The target is porphobilinogen deaminase from Gammaproteobacteria.

Target sequence: MPIGGYATLEGDELTLNALVGSLDGSQIIRASAKGHKQEAEQLGILVAEQLLAQGADKILAAVYNENVQ

Starting nanobody, numbered sequentially along the chain: QVQLQESGGGLVQAGGSLRLSCAASGRDASNLDTGWFRQAPGKEREFVAAIRWYDDGTKYVDSVKGRFTISRDNSKNTVYLEMNSLKPEDTAVYYCGADLPSLHYREDVSDYDYWGQGTQVTVSS

A model of the two together, with the target as the first chain:
Amino acid sequence: MPIGGYATLEGDELTLNALVGSLDGSQIIRASAKGHKQEAEQLGILVAEQLLAQGADKILAAVYNENVQ
Amino acid sequence: QVQLQESGGGLVQAGGSLRLSCAASGRDASNLDTGWFRQAPGKEREFVAAIRWYDDGTKYVDSVKGRFTISRDNSKNTVYLEMNSLKPEDTAVYYCGADLPSLHYREDVSDYDYWGQGTQVTVSS
Repeated sequence: MPIGGYATLEGDELTLNALVGSLDGSQIIRASAKGHKQEAEQLGILVAEQLLAQGADKILAAVYNENVQ
Repeated sequence: QVQLQESGGGLVQAGGSLRLSCAASGRDASNLDTGWFRQAPGKEREFVAAIRWYDDGTKYVDSVKGRFTISRDNSKNTVYLEMNSLKPEDTAVYYCGADLPSLHYREDVSDYDYWGQGTQVTVSS
């Protein structure tokens, strides 16, 4: 599954960008967050929450269930 | 790469109501922190209300509390400002601003990278 992440820093302002591609490449889920660079961990969580809200949990659950069985 | 379009402004009598809309479009148009600002002639653009993405938390300037309500419809990528009990001092051009999700309320003009063109609200006495 293609996963990409990229951050930019302008002064103290951190912008995080992420994308998750489906296994067949037919859809791409993107998420971003912006805030102070000292908040980087929390901004990462916010990006992850956005990916989950767009259906990344459905993709992860499908992969996880296949591996468990 | 967000475009914002305000609508719903107009002329209304004091005590009346209006509902403003801020429709977002473009690649990143879902999952935005959004705020409403207003600018009366000869004044600086001032904060009115904000809604942040992560918990739908809201914040208002004191002068509109109890009269204005900000809300979000994620199915339409649209944020609303319901304005009730309007007063002549609410007369202004209303702008919506948006930016990527953050952990804090965005109450300053400089907190927003994306802006609409504005919609005029005029409240007659």

All structures and outcomes here are computed predictions, untested by experiment.

The first design changed alanine 29 to serine in the binder's CDR1, and predicted binding stayed flat against the starting nanobody. Neither side chain made lasting contact with the target, so the added hydroxyl had no evident partner. The starting sequence remained the current lead.

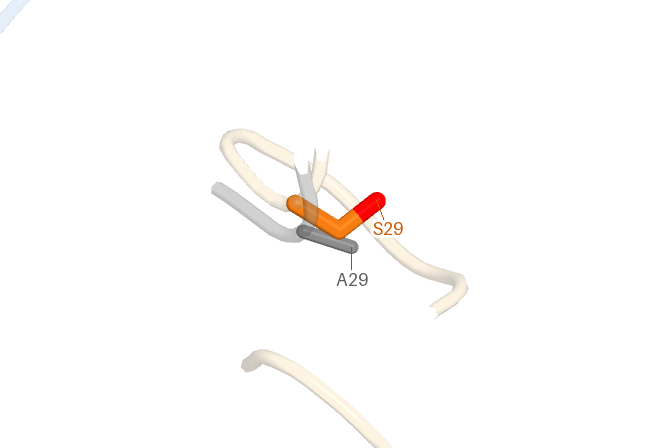
Alanine 29 to serine, with the old side chain gray and the new one orange; target residues, blue in close-ups, are too distant to appear. In every panel, a dashed line is a polar contact in that particular model; some don't hold up in repeat predictions, and the text doesn't count them.

For tyrosine 54 to lysine, proline 101 to tyrosine and aspartate 113 to tyrosine together, the binding prediction was a loss. In the lead, Tyr54 of CDR2 rested against target Leu46. In CDR3, Pro101 lay against target Leu46 and Gln50 and shared a backbone hydrogen bond with target Lys34, which also formed a salt bridge with binder Asp113. The variant could not be placed reliably on the target, so its contacts were unknown and no single substitution could be blamed.

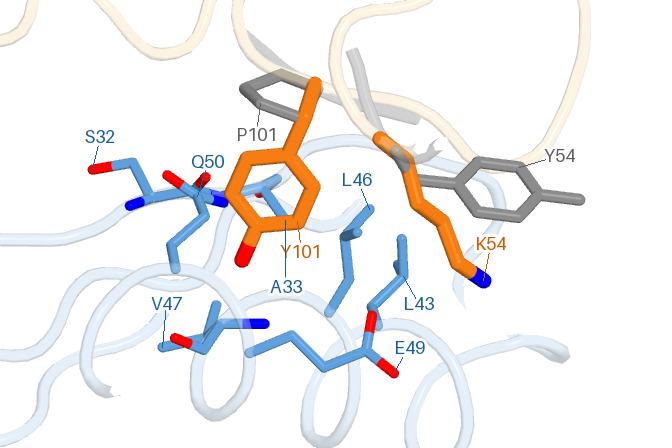
Proline 101 to tyrosine and tyrosine 54 to lysine, overlaid on the earlier pose near target Leu46, Glu49 and Gln50.

Compared with the current lead, the tyrosine 54 to arginine variant was predicted to bind tighter. Arg54 kept the contact with target Leu46 and added a salt bridge to Glu49 on the same helix, while binder Asn31 gained a hydrogen bond to target Gln50. Arginine probably suited this spot because its hydrocarbon stem can lie along a leucine while its charged tip reaches a neighboring acid. This design became the current lead.

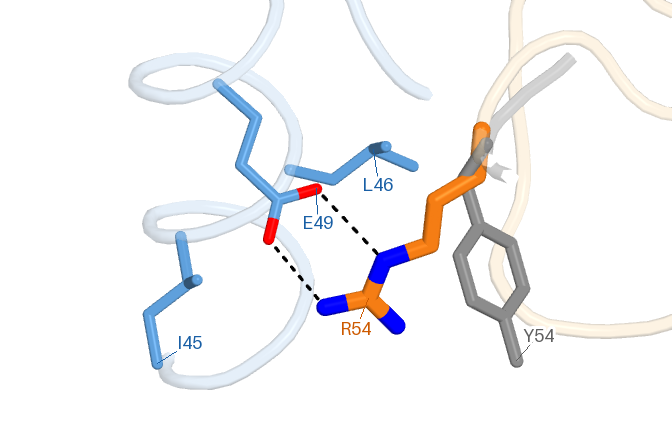
Tyrosine 54 to arginine, with target Ile45, Leu46 and Glu49.

Carrying leucine 103 to isoleucine in CDR3, the binder formed a modelled interaction that about matched the lead's. Leu103 had touched target Glu39, Gln42 and Leu43. Ile103 gave up Glu39, and binder Ser102 picked up a hydrogen bond to the backbone of target Lys34. One branched hydrophobic residue apparently stood in for another, and Leu103 was retained.

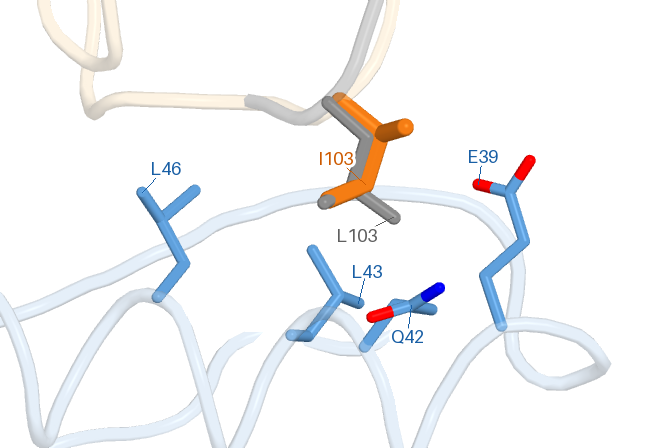
Leucine 103 to isoleucine, with target Glu39, Gln42, Leu43 and Leu46.

The affinity of the leucine 103 to methionine variant was estimated to be lower than the lead's. Met103 still met target Gln42 but traded Glu39 and Leu43 for Leu46. Methionine is also hydrophobic, but it is unbranched and flexible, and may have fitted less snugly at the start of the target helix.

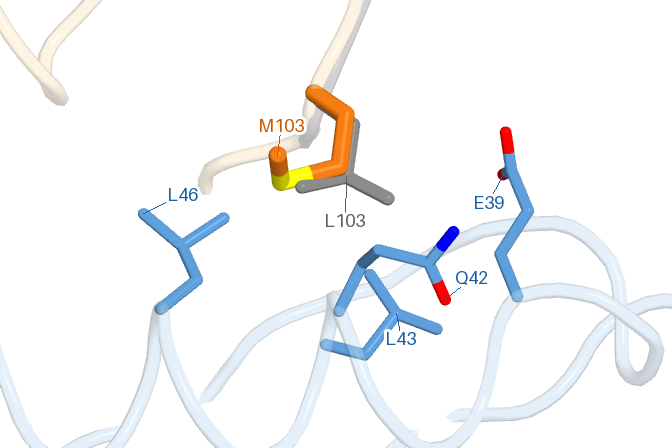
Leucine 103 to methionine, with target Glu39, Gln42, Leu43 and Leu46.

Changing aspartate 99 to glutamine in CDR3 left the predicted interaction about as strong as before. Gln99 stayed against target Lys34 but, being neutral, lost the salt bridge. Binder Arg106 gained a hydrogen bond to that lysine's backbone, and binder Pro101 lost touch with target Gln50. Either these shifts balanced or the salt bridge was worth little, as is common for charge pairs exposed to water. The lead was unchanged.

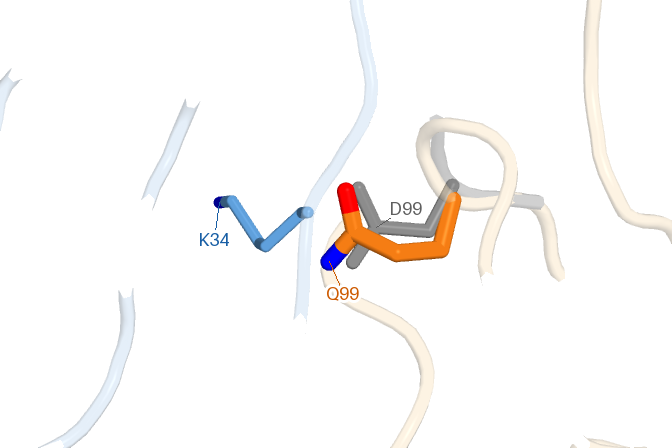
Aspartate 99 to glutamine, with target Lys34.

With leucine 103 to valine on the binder, computed binding was level with the lead, which stayed in place. The shorter Val103 reached only target Gln42. Binder Ser102 and Arg106 gained hydrogen bonds to the backbone of target Lys34, while target Gln50 lost its hydrogen bond with Asn31 and its contact with Pro101. Valine shed the same contacts at position 103 as methionine without the penalty, which suggested that a branched shape mattered more than any particular contact.

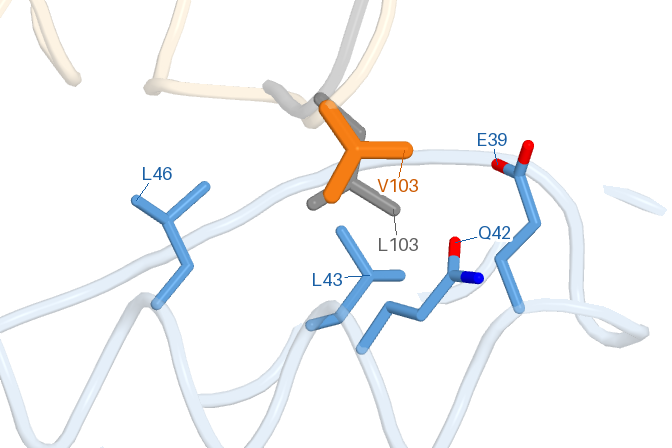
Leucine 103 to valine, with target Glu39, Gln42, Leu43 and Leu46.

The prediction for proline 101 to threonine was a loss of binding. Thr101 preserved the backbone hydrogen bond to target Lys34 and the contacts with Leu46 and Gln50, and even added Ala33, but binder Trp53 came away from target Leu46. Proline's ring restricts the backbone, so it may have held CDR3 in a shape that also supported the packing nearby.

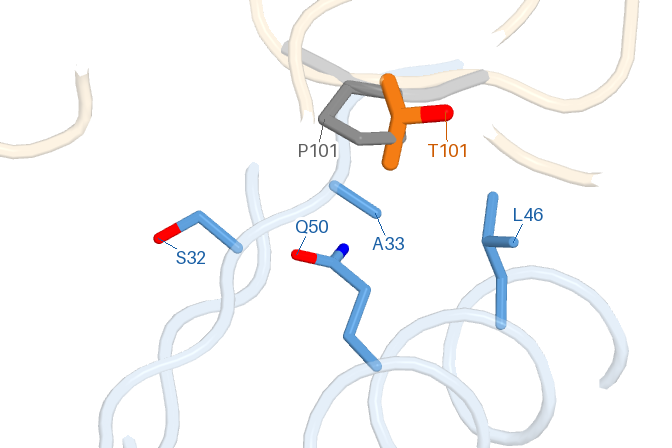
Proline 101 to threonine, with target Ser32, Ala33, Leu46 and Gln50.

The serine 102 to aspartate variant and the current lead were expected to bind about equally. Ser102 in CDR3 had only grazed target Lys34 and Leu46, whereas Asp102 put a negative charge near target Glu39. Binder Arg106 gained a hydrogen bond to the backbone of target Lys34, and binder Asn31 lost its bond to target Gln50. Any repulsion seemed mild or offset, and the lead kept its serine.

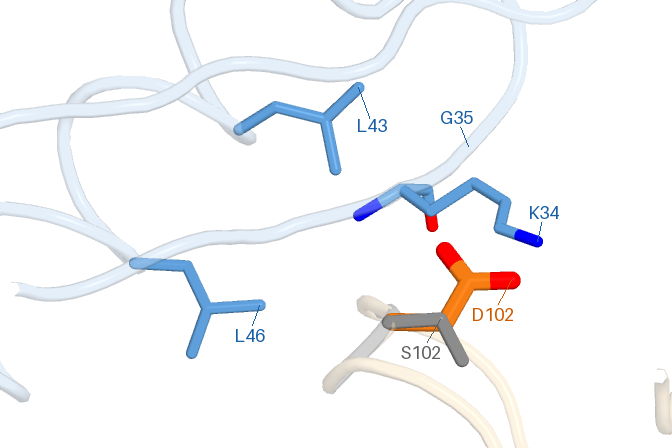
Serine 102 to aspartate, with target Lys34, Gly35, Leu43 and Leu46.

Carrying asparagine 31 to glutamate, arginine 54 to tyrosine and leucine 103 to threonine, the binder formed a weaker predicted interaction than the lead did. Glu31 in CDR1 lay against target Gln50 and Gln54, with its hydrogen bond now going to Gln54. Tyr54 still touched target Leu46 but gave up the salt bridge to Glu49, and the small, polar Thr103 merely brushed target Glu39 and Leu46. The lost salt bridge and leucine packing were plausible causes, though this design could not separate them.

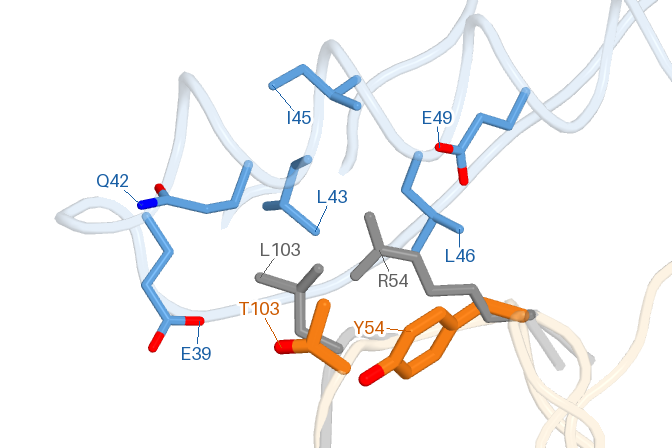
Leucine 103 to threonine and arginine 54 to tyrosine, with target Glu39, Gln42, Leu43, Leu46 and Glu49.

Changing leucine 100 to valine in CDR3 strengthened the modelled interaction. Both residues lay along the target strand at Ser32, Ala33 and Lys34, so the contacts did not explain the gain. Valine favors an extended backbone and might have steadied the loop beside that strand. The design became the current lead, now carrying Arg54 and Val100.

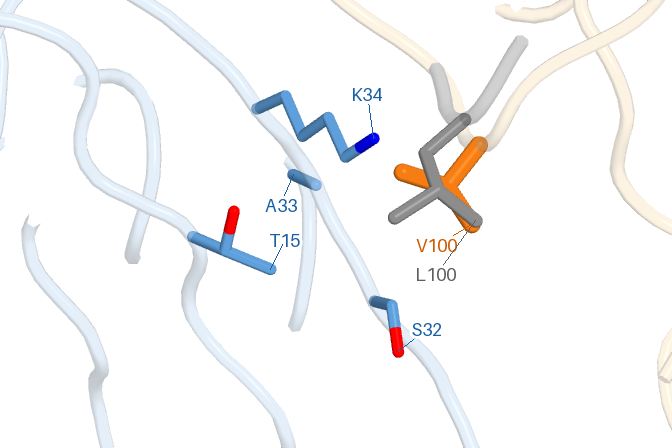
Leucine 100 to valine, with target Thr15, Ser32, Ala33 and Lys34.

Alanine 29 to serine was then tried on this new lead, and predicted binding was flat. As before, neither residue held a stable contact with the target, and the substitution was not kept.

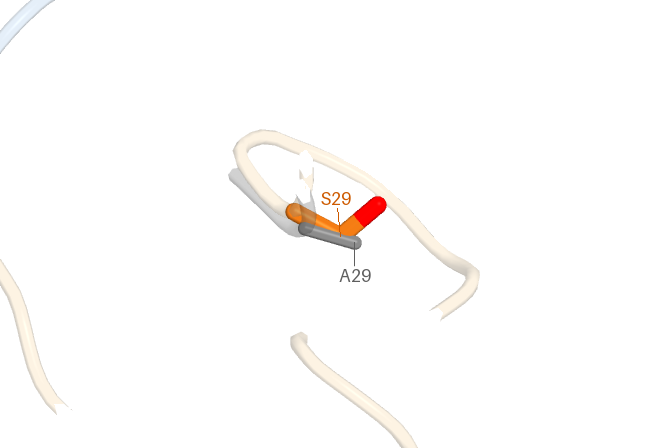
Alanine 29 to serine, with no target residue near enough to be drawn.

For asparagine 31 to glutamine, aspartate 99 to glutamine and serine 110 to asparagine together, the computed result was a gain in binding. Asn31 had touched and hydrogen bonded to target Gln50. Gln31, longer by a methylene, kept those interactions, added hydrogen bonds to the Gln50 backbone and to target Gln54, and rested against Gln54 too. Gln99 again touched target Lys34 without a salt bridge, position 110 in CDR3 had no lasting contact before or after, and binder Leu103 now reached target Leu46. The contacts pointed toward Gln31, although this design alone could not assign credit. All three substitutions passed into the new lead.

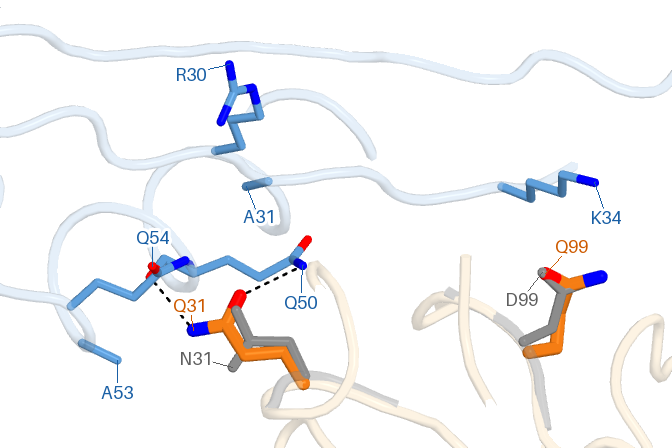
Asparagine 31 to glutamine and aspartate 99 to glutamine, with target Lys34, Gln50, Ala53 and Gln54.

Set against that lead, the glutamine 31 to asparagine variant was predicted to bind more weakly. Asn31 touched target Gln50 but made no hydrogen bonds to the helix, and binder Leu103 lost target Leu46. Because Gln99 and Asn110 stayed in place, this reversal isolated a contribution from Gln31, probably owed to its longer reach.

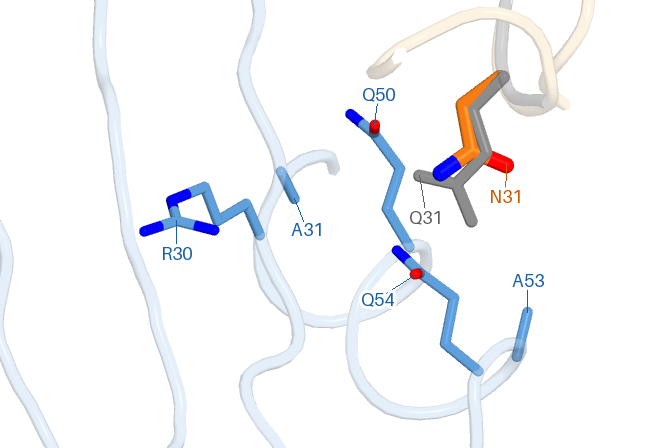
Glutamine 31 to asparagine, with target Gln50, Ala53 and Gln54.

With glutamine 31 to glycine, the binder's modelled interaction was weaker than the lead's. Lacking a side chain, Gly31 scarcely met target Gln50 and lost the hydrogen bonds to Gln50 and Gln54, which likely accounted for the decline. Binder Leu103 again parted from target Leu46.

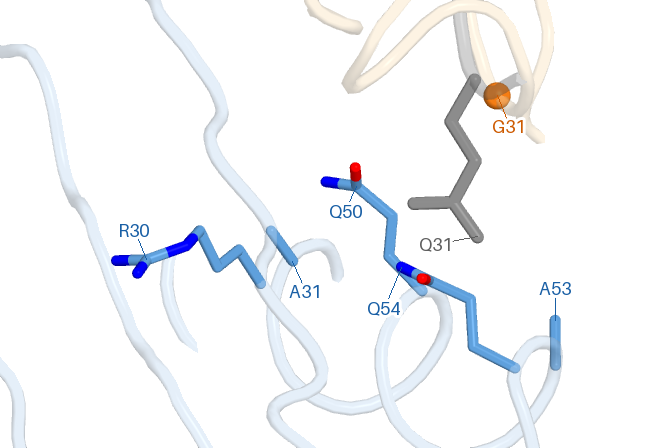
Glutamine 31 to glycine, with target Gln50, Ala53 and Gln54.

The affinity of the aspartate 113 to threonine variant was estimated to be close to the lead's. Asp113 had formed a salt bridge with target Lys34, whereas Thr113 made no persistent contact. Together with the result at position 99, this suggested that pairing with the lysine's charge added little. The lead kept Asp113.

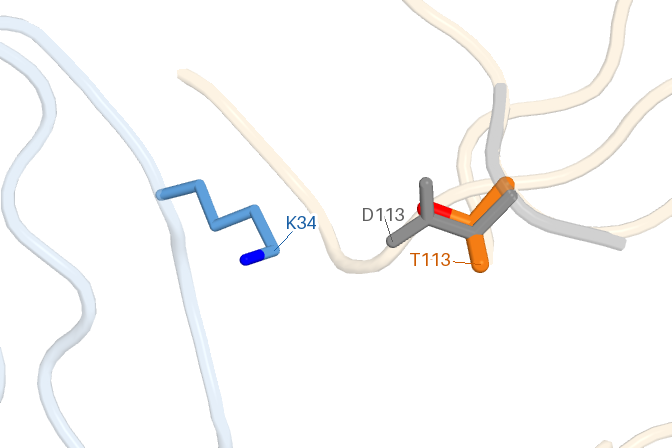
Aspartate 113 to threonine, with target Lys34.

Combining tryptophan 53 to leucine, valine 100 to phenylalanine and proline 101 to serine greatly weakened the predicted interaction. In the lead, Trp53 of CDR2 spread across target Leu46, Glu49, Gln50 and Ala53, Val100 followed the target strand, and Pro101 linked strand and helix. No dependable bound arrangement emerged for the variant. A smaller surface at 53, extra bulk at 100 and a looser backbone at 101 could each have contributed.

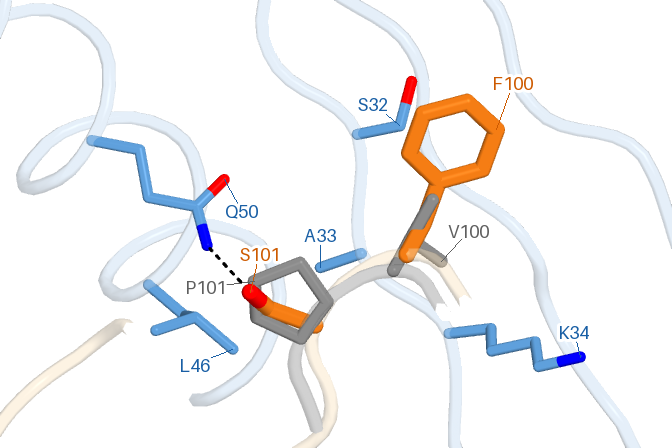
Proline 101 to serine and valine 100 to phenylalanine, with target Ser32, Ala33, Lys34, Leu46 and Gln50.

With glutamine 31 to histidine on the binder, predicted binding fell below the lead's. His31 touched target Gln50 and Gln54 but hydrogen bonded to neither, while binder Trp53 lost target Ala53 and binder Leu103 lost target Leu46. Reach alone was apparently insufficient, perhaps because a rigid ring could not orient its polar atoms as glutamine's flexible side chain did.

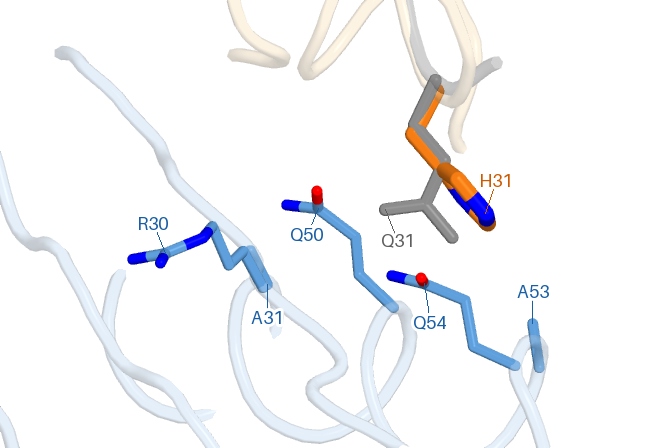
Glutamine 31 to histidine, with target Gln50, Ala53 and Gln54.

The best design overall carried asparagine 31 to glutamine, tyrosine 54 to arginine, aspartate 99 to glutamine, leucine 100 to valine and serine 110 to asparagine. It was predicted to bind far better than the starting nanobody, and its interface was modelled with confidence.

Final sequence: QVQLQESGGGLVQAGGSLRLSCAASGRDASQLDTGWFRQAPGKEREFVAAIRWRDDGTKYVDSVKGRFTISRDNSKNTVYLEMNSLKPEDTAVYYCGAQVPSLHYREDVNDYDYWGQGTQVTVSS

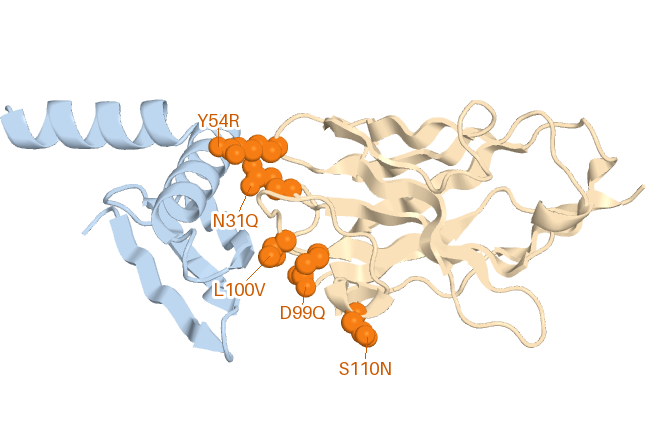
The final complex, with the target pale blue, the binder pale orange and the side chains that differ from the start as orange spheres.

The predictions favored a binder that engaged both the target helix from Gln42 to Gln54 and the strand from Ser32 to Lys34. Along the helix, they preferred glutamine at binder position 31 for hydrogen bonds to Gln50 and Gln54, and arginine at 54 to cover Leu46 and pair with Glu49. Binder position 103 accepted the branched hydrophobic residues leucine, isoleucine and valine. Along the strand, the preferred binder residues were valine at 100 and proline at 101. Binder Trp53 supplied a broad aromatic surface against the helix and His104 hydrogen bonded to target Glu39, though neither was tested alone.

The predictions were largely indifferent to the substitutions at binder positions 29 and 102 and to salt bridges with target Lys34. They argued against asparagine, glycine or histidine at 31, methionine at 103 and threonine at 101, and most strongly against replacing Trp53, Val100 and Pro101 together.